# An antibody Fv against an invasion associated locus B family protein

The target was an invasion associated locus B family protein from Hyphomicrobiales.

Target sequence: MILAISKTSVNQDVAINLVLPHGLRIPNGVSYQVDTGAVETAAIVSSGPNGAITSIPVSPDFLAGLKSGTTLSVKVQTTSGTELSIPVSLAGFTAAIDRMSAIR

Starting Fv, numbered sequentially along each chain: VH: EVQLVESGGGLVQPGGSLRLSCAASGFTFPLYEIHWVRQAPGKGLEWVASIEPLEGSTSYADSVKGRFTISADTSKNTAYLQMNSLRAEDTAVYYCARKANFVTLDDLDPLGGFDYWGQGTLVTVSS VL: DIQMTQSPSSLSASVGDRVTITCRASQSISSYLAWYQQKPGKAPKLLIYSASRLQSGVPSRFSGSRSGTDFTLTISSLQPEDFATYYCQQDLSLPWTFGQGTKVEIK

In silico complex, binder last:
């Protein structure tokens, strides 16, 4: 799984894009949670040869949680009915946001 | 390995149409901007159009607005340039190129410039 | 639109020479500038991004620098494979614009 931090050239909005493996139940979307915080959901917005992609807008509250947090937990359902839980280290997240802010 | 392969160029009369394709492989296509950049024979580089495939946002140079349409099909990792109402001054080699507008936690350095280009496809607009 | 003025338009040099190419932006572009190398019949190749950062796989004899709106590409010791046309490009805002190019020829 890839966590990408993107900024659009049109309006400079920031989003987190999660690139997920193939073989997911697309209608179930994605659950995500920073450490032990609130569980949120997002839809899968693209599915194809690269896997499934979920785009999560970065609100001020979410940004604060990501900067102070340790782990982003991502849960998805496979087509076989298995729950896949993917931990993502947030080490380097603040550096990545700062790097993103230095472009455009 | 990162690859971009253009196709669909050829000879066309003024006022005609062509559709170019840019087939991408070796990278996560929906995360990258895809750009068309053209080069008239013996001339410099001119940016033409771009798309952000995941969001679908498009941009065009003034010289092609209203005549060209860029699109992408993320299920095929392919971008397209529909060129209508072609003029002699549209004669060029057309390149597709990618540009990152993102970073990852493991790689803070993928940003900058058009880092991979296809080999180009020639469009000739002539009577 | 941001205009990129590149100089010289061409130059002749020998293997081993230090070569300097300049590019001026019509307004501030911070460090949002890229340099490309293009050989005849080939696509451009990214050399430098963010004014001074070397693209992966590019030899260390290439370097870039910025002073205000003036940008410089330097080849410290010209090699036979470096005879090409070089372009700058502003990477700040739409529309993306290129310099007119500098052809580096064998002397």
């Amino acid at each position: 799984m890839i966590l990408a931090i993107s900024k659009t050239s049109v309006n400079q909005d920031v989003a987190i894009n999660l690139v997920l493996p193939h073989g997911l139940r697309i209608p179930n979307g994605v659950s995500y949670q920073v450490d032990t915080g609130a569980v949120e959901t997002a839809a899968i917005v693209s599915s194809g040869p690269n896997g499934a992609i979920t785009s999560i807008p970065v609100s001020p509250d979410f940004l604060a949680g990501l900067k102070s947090g340790t782990t982003l937990s991502v849960k998805v359902q496979t087509t076989s009915g298995t729950e896949l839980s993917i931990p993502v280290s947030l080490a380097g997240f603040t550096a990545a946001i700062d790097r993103m802010s230095a472009i455009r | 390995e990162v690859q971009l392969v253009e196709s669909g160029g050829g000879l066309v009369q003024p006022g005609g149409s062509l559709r170019l394709s840019c087939a991408a492989s070796g990278f996560t296509f929906p995360l990258y901007e895809i750009h068309w950049v053209r080069q008239a024979p013996g001339k410099g580089l001119e940016w033409v159009a771009s798309i952000e495939p995941l969001e679908g946002s498009t941009s065009y140079a003034d010289s092609v607005k209203g005549r060209f349409t860029i699109s992408a099909d993320t299920s095929k990792n392919t971008a397209y340039l529909q060129m209508n109402s072609l003029r002699a001054e549209d004669t060029a080699v057309y390149y597709c190129a990618r540009k990152a507008n993102f970073v990852t936690l493991d790689d803070l350095d993928p940003l900058g410039g058009f880092d991979y280009w296809g080999q180009g496809t020639l469009v000739t607009v002539s009577s | 639109d941001i205009q990129m003025t590149q100089s010289p338009s061409s130059l002749s040099a020998s293997v081993g020479d230090r070569v300097t190419i300049t590019c001026r932006a019509s307004q501030s572009i911070s460090s949002y500038l890229a340099w490309y190398q293009q050989k005849p019949g080939k696509a451009p190749k990214l050399l430098i991004y963010s004014a001074s950062r070397l693209q992966s796989g590019v030899p260390s004899r290439f370097s870039g620098s910025r002073s205000g709106t003036d940008f410089t590409l330097t080849i410290s010791s010209l090699q036979p494979e470096d005879f090409a046309t070089y372009y700058c490009q502003q990477d700040l805002s739409l529309p993306w614009t290129f310099g007119q190019g500098t052809k580096v020829e064998i002397k």

All structures and binding effects described here were computed, and none was measured.

## The heavy-chain loops and the target's strands

The first mutant carried heavy L31→Q, in CDR-H1, where the leucine rested on target strand residues N17 and V19. It was predicted to weaken binding severely relative to the template, meaning the best design so far, here the starting Fv. The mutant could not be placed on the target with confidence, so its contacts were unknown. A polar amide probably made a poor substitute for leucine against the nonpolar V19, and the edit was dropped.

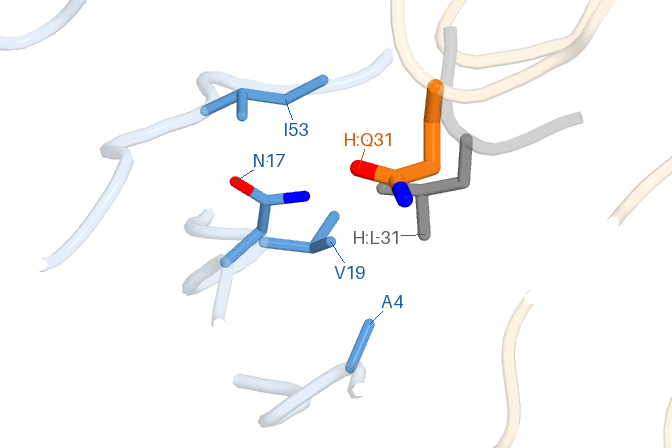
Heavy L31→Q beside target A4, N17, V19 and I53, with the old side chain gray, the new one orange and target residues blue. Dashes in these pictures mark polar contacts in a single prediction; only those that persist from model to model count as bonds in the text.

Heavy N101→D changed a CDR-H3 residue that hydrogen-bonded to the backbone of target K7, partly through its own backbone. The edit was predicted to be harmless but no help, and the template stayed. The aspartate lost those bonds and only grazed target S6 and M100. Elsewhere, heavy L31 reached target I53 and light Y32 lost its bond to target A102. The contacts did not explain why the losses cost so little.

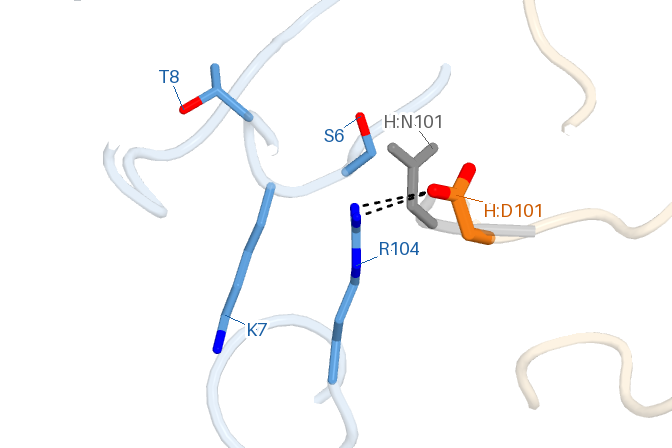
Heavy N101→D with target S6, K7, T8 and R104.

Heavy F27→I replaced a CDR-H1 ring that just brushed target N50. Predicted binding was essentially unchanged, and the edit was not kept. Isoleucine made the same glancing contact, which suggested that the interface had little use for an aromatic ring here.

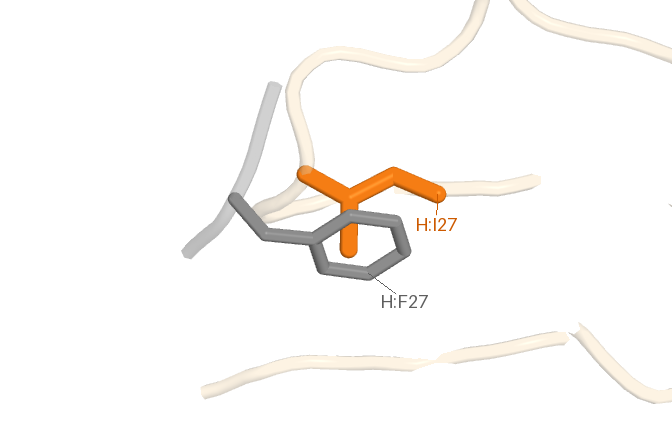
Heavy F27→I, with no target residue close enough to be drawn.

In CDR-H2, heavy E52→F removed a glutamate that lay against target T8 and hydrogen-bonded to S9, both in a loop. This was expected neither to help nor to hurt, so the glutamate stayed. The phenylalanine made only a faint contact with target S6. Its ring could not replace the hydrogen bond, so that bond apparently contributed little in this template.

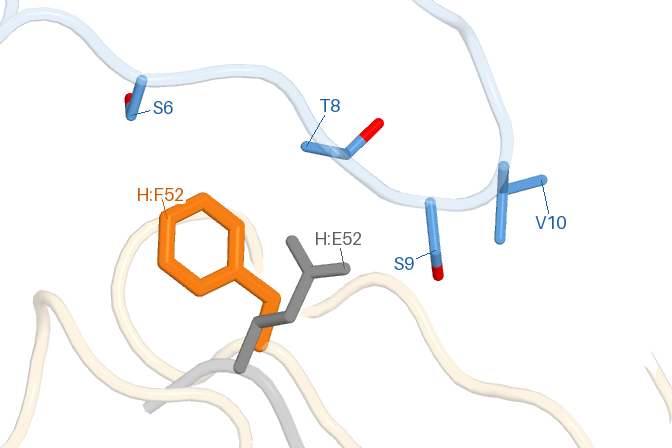
Heavy E52→F with target S6, T8, S9 and V10.

Heavy L31→M returned to the leucine on target N17 and V19. The mutant was predicted to bind about as well as the template and was not adopted. Methionine kept both contacts and extended to target I53, while heavy T104 and P110 picked up target I2 and I103. Methionine and glutamine are similar in length, so their different outcomes suggested that this position needed a nonpolar side chain more than leucine's exact shape.

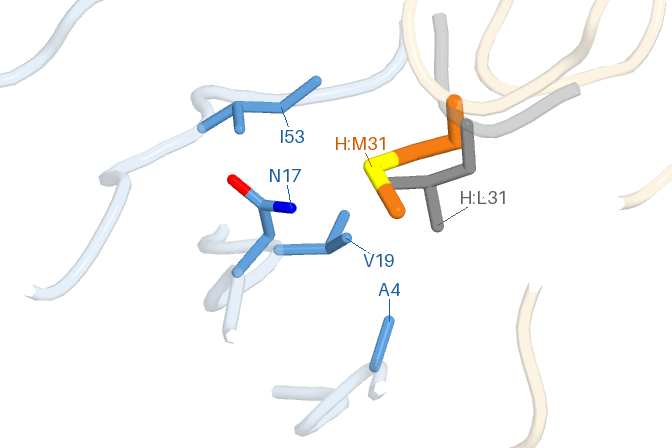
Heavy L31→M among target A4, N17, V19 and I53.

Heavy F27→L was another substitution for the phenylalanine at the fringe of target N50. It was predicted to be harmless, with no gain to carry forward. The leucine's backbone hydrogen-bonded to N50, and heavy L31 reached target I53. With phenylalanine, isoleucine and leucine all faring alike, this peripheral position seemed indifferent to which large hydrophobic residue it held.

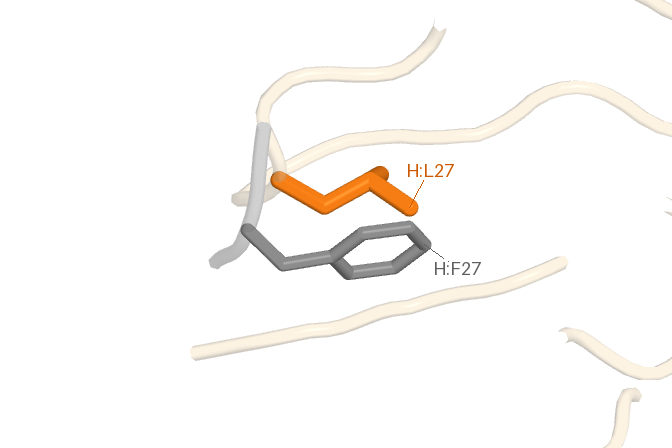
Heavy F27→L, shown without target residues because none lies near enough.

## The target's helix and its S9 and N50 loops

One mutant combined heavy L105→I with light Y32→L. The CDR-H3 leucine sat on target L3 and the helix residue F93. The CDR-L1 tyrosine lay against target I103 and R104 and hydrogen-bonded to the backbone of A102, I103 and R104. Together the edits left predicted binding about where it was, and the pair was set aside.

The isoleucine kept target F93 but exchanged L3 for G92. Light L32 had no stable contact, and heavy P110 settled against target I103. The tyrosine's hydrogen bonds thus looked dispensable, although opposing effects of the two edits could have cancelled.

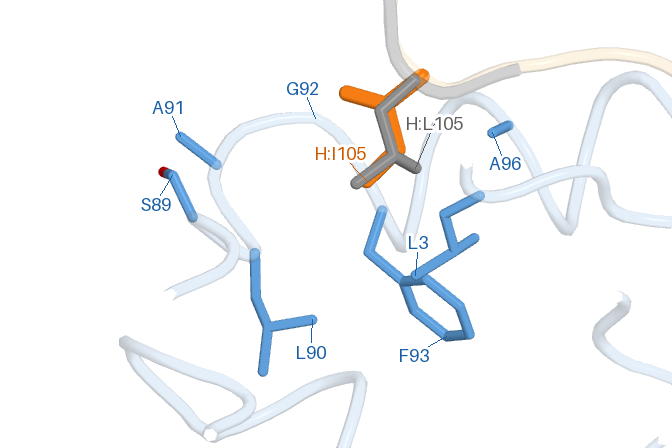
Heavy L105→I with nearby target residues, including L3, G92, F93 and A96.

Heavy T28→I was paired with light W96→F. The CDR-H1 threonine touched target V19, whereas the CDR-L3 tryptophan had no consistent contact with the target. The pair was predicted to strengthen binding, and this mutant became the template.

Heavy I28 now lay against target N50, and light F96 lightly touched S9. Heavy E33 also closed onto S9, bonding to both its side chain and its backbone, and heavy K99 lost an unfavorable approach to the like-charged target R104. Isoleucine offered more nonpolar surface, and the smaller ring may have made room for the S9 loop, but this mutant could not apportion the credit.

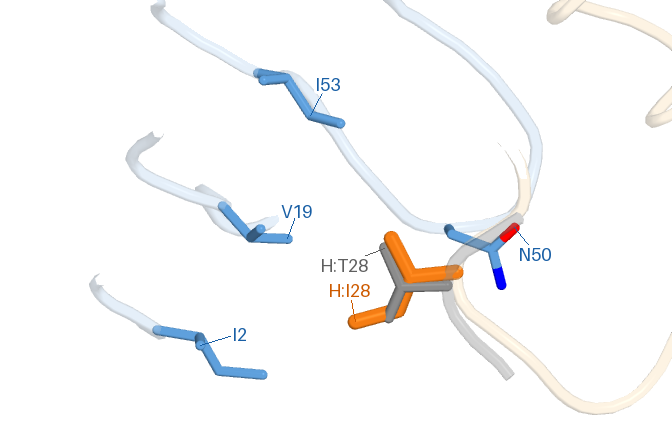
Heavy T28→I with target I2, V19, N50 and I53.

Heavy S59→F put a ring in place of a CDR-H2 serine that skimmed target V10. The edit was expected to make little difference, and the serine was retained. The phenylalanine only brushed target S9. Heavy E33 lost its hold on S9, while heavy E52 gained a hydrogen bond to it and heavy E55 met target T8. The loop seemed to have traded one glutamate partner for another at no net benefit.

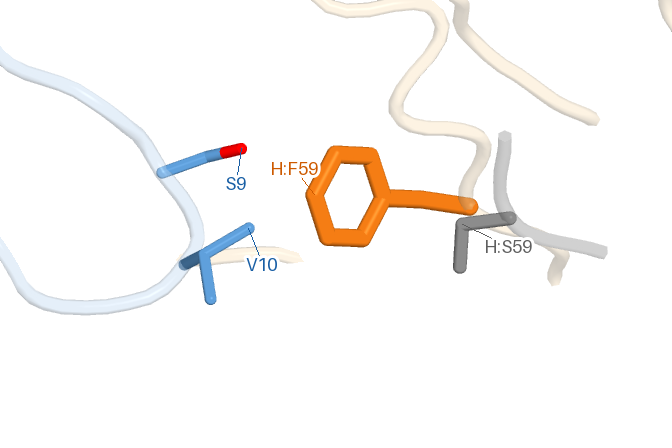
Heavy S59→F beside target S9 and V10.

Heavy L54→Y altered the CDR-H2 leucine that leaned on target I53. This edit was predicted to be very harmful and was discarded. No reliable binding geometry emerged, so the cause could only be inferred. Leucine against isoleucine is a compact hydrophobic match, and a long, rigid, hydroxyl-tipped ring may not have fitted against this strand.

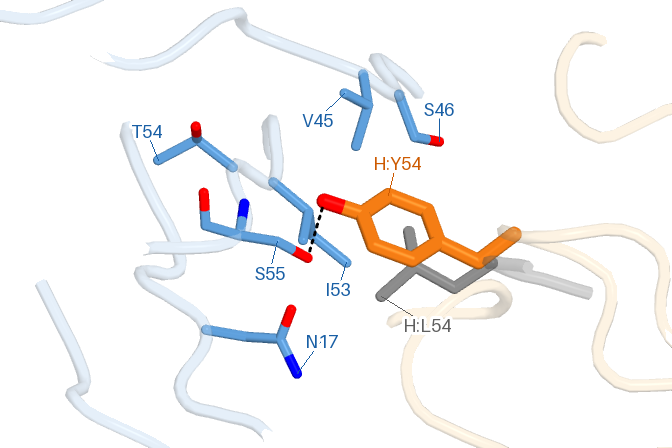
Heavy L54→Y with surrounding target residues, including N17, V45, S46 and I53.

Light F96→N exchanged the ring that grazed target S9 for a small amide. Binding was predicted to stay much the same, and the template kept its phenylalanine. The asparagine made no lasting contact, and heavy E33 again let go of S9. Neither the ring nor those hydrogen bonds appeared essential, though any benefit of removing the original tryptophan could have been shared by both smaller residues.

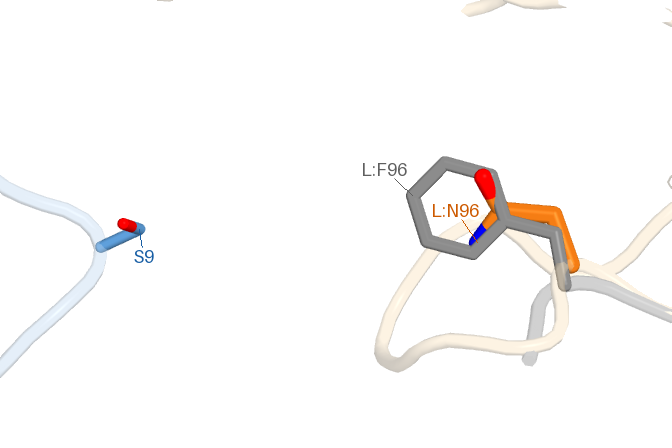
Light F96→N next to target S9.

Heavy L31→Q was then tested on the current template, where the leucine contacted target N17 and I53. As before, it was predicted to weaken binding drastically, and leucine stayed. The complex again could not be modelled with confidence. The same result in two backgrounds reinforced the inference that this patch of the target favored a hydrophobic partner.

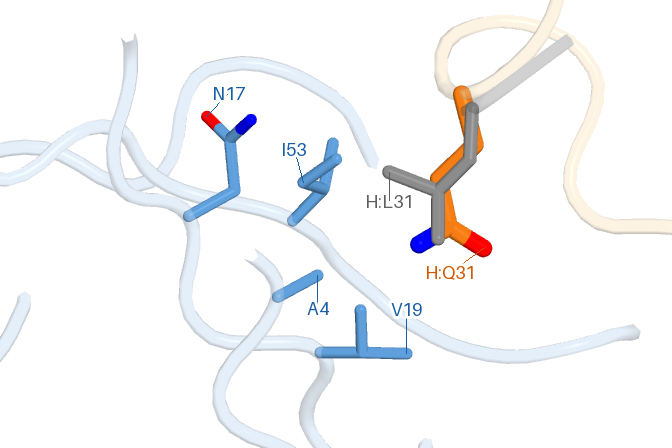
Heavy L31→Q in the updated template, with target A4, N17, V19 and I53.

## The target's C-terminus, CDR-H1 and CDR-H3

Light Y32→L was next made on its own. In this template the tyrosine rested on target I103 and hydrogen-bonded to its backbone. The edit was predicted to be helpful and was carried into a new template.

The leucine lay against target R104. Farther away, heavy L31 gained target A4, heavy E55 bonded to N11 and light F96 sat more firmly on S9, while heavy N101 and F102 lost T8 and A4, respectively. A smaller side chain beside the target's tail may have let the whole Fv settle differently. The earlier, neutral pairing with heavy L105→I used another template, so it did not prove that the isoleucine had masked a gain.

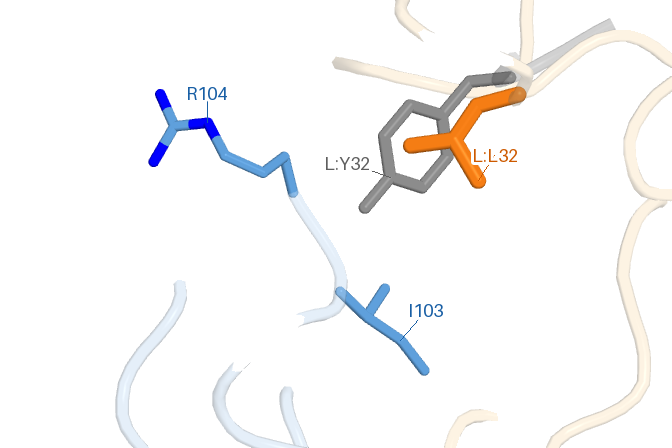
Light Y32→L beside target I103 and R104.

Heavy A100→K lengthened a CDR-H3 residue that had no persistent contact with the target. It was expected to help binding, and the lysine joined the template. Like the alanine, it made no steady contact. Heavy E52 gained a bond to the backbone of target N11 and heavy T104 met A4, while heavy L108 left A95. Any benefit was presumably indirect, through loop conformation or overall charge, but the contacts did not settle the matter.

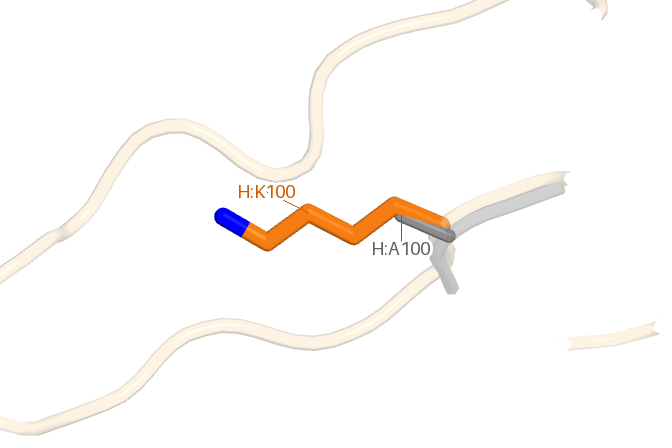
Heavy A100→K, with no target residue within drawing range.

Heavy I28→T restored the original threonine where isoleucine now spanned target V19 and N50. The reversion was predicted to weaken binding, so isoleucine remained. Threonine held V19 but not N50. Heavy L31 gained target I53, but heavy E52 lost its contact with V10 and its bonds to the backbone of V10 and N11. This edit isolated position 28 and supported a contribution from isoleucine itself, probably because its larger nonpolar side chain bridged the strand and the neighboring loop.

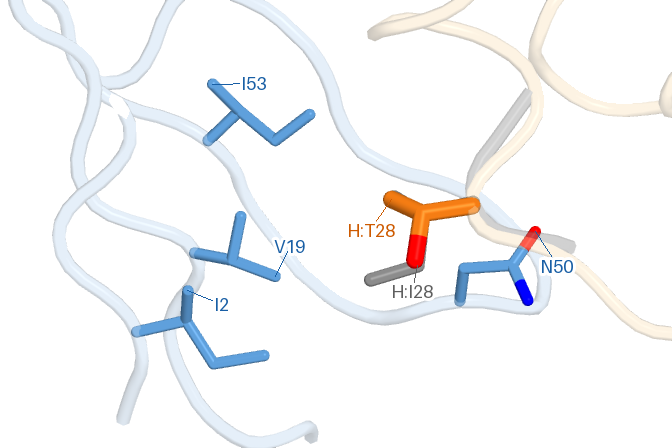
Heavy I28→T with target I2, V19, N50 and I53.

Heavy N101→L and heavy V103→F together changed the stretch of CDR-H3 that ran along the target's N-terminal strand. N101 paired backbone to backbone with target K7 and hydrogen-bonded to S9. V103 paired likewise with target I5 and touched the helix at A96 and M100. The mutant was expected to hurt binding badly, and the template stood.

Heavy L101 lost its hydrogen bonds and merely skirted target I5, S6 and K7. Heavy F103 kept the valine's interactions and added side-chain contacts with target I5 and I97. Some packing appeared elsewhere, but heavy E52 lost its bond to target T8 and its hold on V10. The ring may have crowded the space between strand and helix, or leucine may have suited the polar loop poorly. Neither edit could be blamed alone, and since aspartate had earlier lost the K7 bonds harmlessly, that loss was unlikely to be the whole explanation.

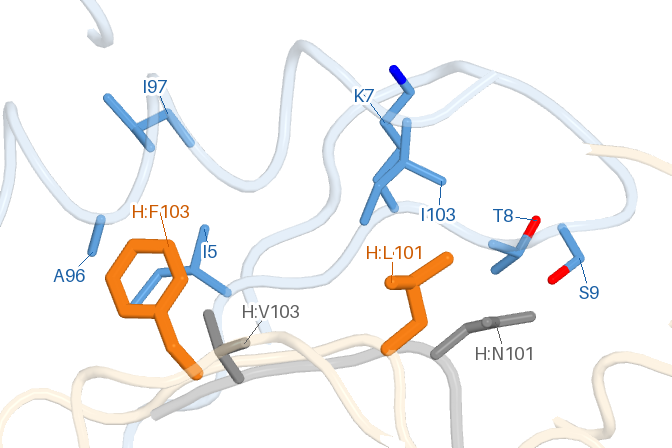
Heavy V103→F and N101→L with nearby target residues, including I5, K7, S9, A96 and I97.

## The whole interface

The best design carried heavy T28→I and A100→K with light Y32→L and W96→F. It was predicted to bind far better than the starting Fv, and its interface was modelled with confidence.

Its sequence: VH: EVQLVESGGGLVQPGGSLRLSCAASGFIFPLYEIHWVRQAPGKGLEWVASIEPLEGSTSYADSVKGRFTISADTSKNTAYLQMNSLRAEDTAVYYCARKKNFVTLDDLDPLGGFDYWGQGTLVTVSS VL: DIQMTQSPSSLSASVGDRVTITCRASQSISSLLAWYQQKPGKAPKLLIYSASRLQSGVPSRFSGSRSGTDFTLTISSLQPEDFATYYCQQDLSLPFTFGQGTKVEIK

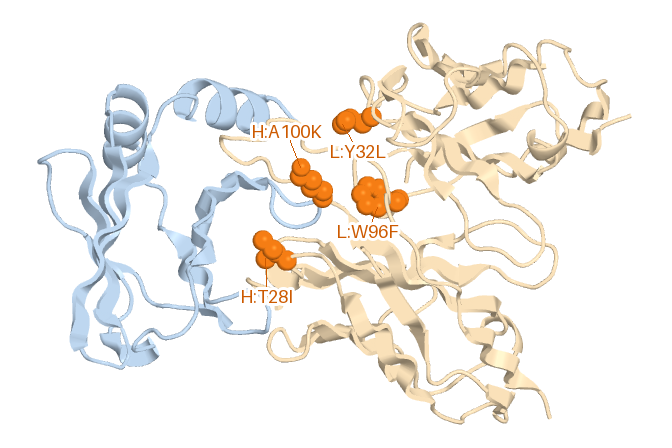
The whole final complex, with the target pale blue, the binder pale orange and side chains that differ from the start as orange spheres.

The predictions favored nonpolar side chains over the target's strand face at A4, N17, V19 and I53. That meant isoleucine over threonine at heavy 28, leucine or methionine at heavy 31, and leucine at heavy 54. In CDR-H3, they favored keeping heavy N101 and V103, whose backbones paired with target K7 and I5. Heavy V103, L105, L108 and P110 supplied aliphatic cover for the helix, although none was tested alone.

The target's T8–N11 loop took polar partners in heavy E33, E52 and E55, but individual hydrogen bonds there seemed exchangeable. Beside the target's C-terminus, the predictions preferred leucine to tyrosine at light 32, and they favored lysine at heavy 100 without any direct contact. Heavy 27 and 59 and light 96 tolerated the substitutions tried. The changes to avoid, on these predictions, were glutamine at heavy 31, tyrosine at heavy 54, and leucine at heavy 101 combined with phenylalanine at heavy 103.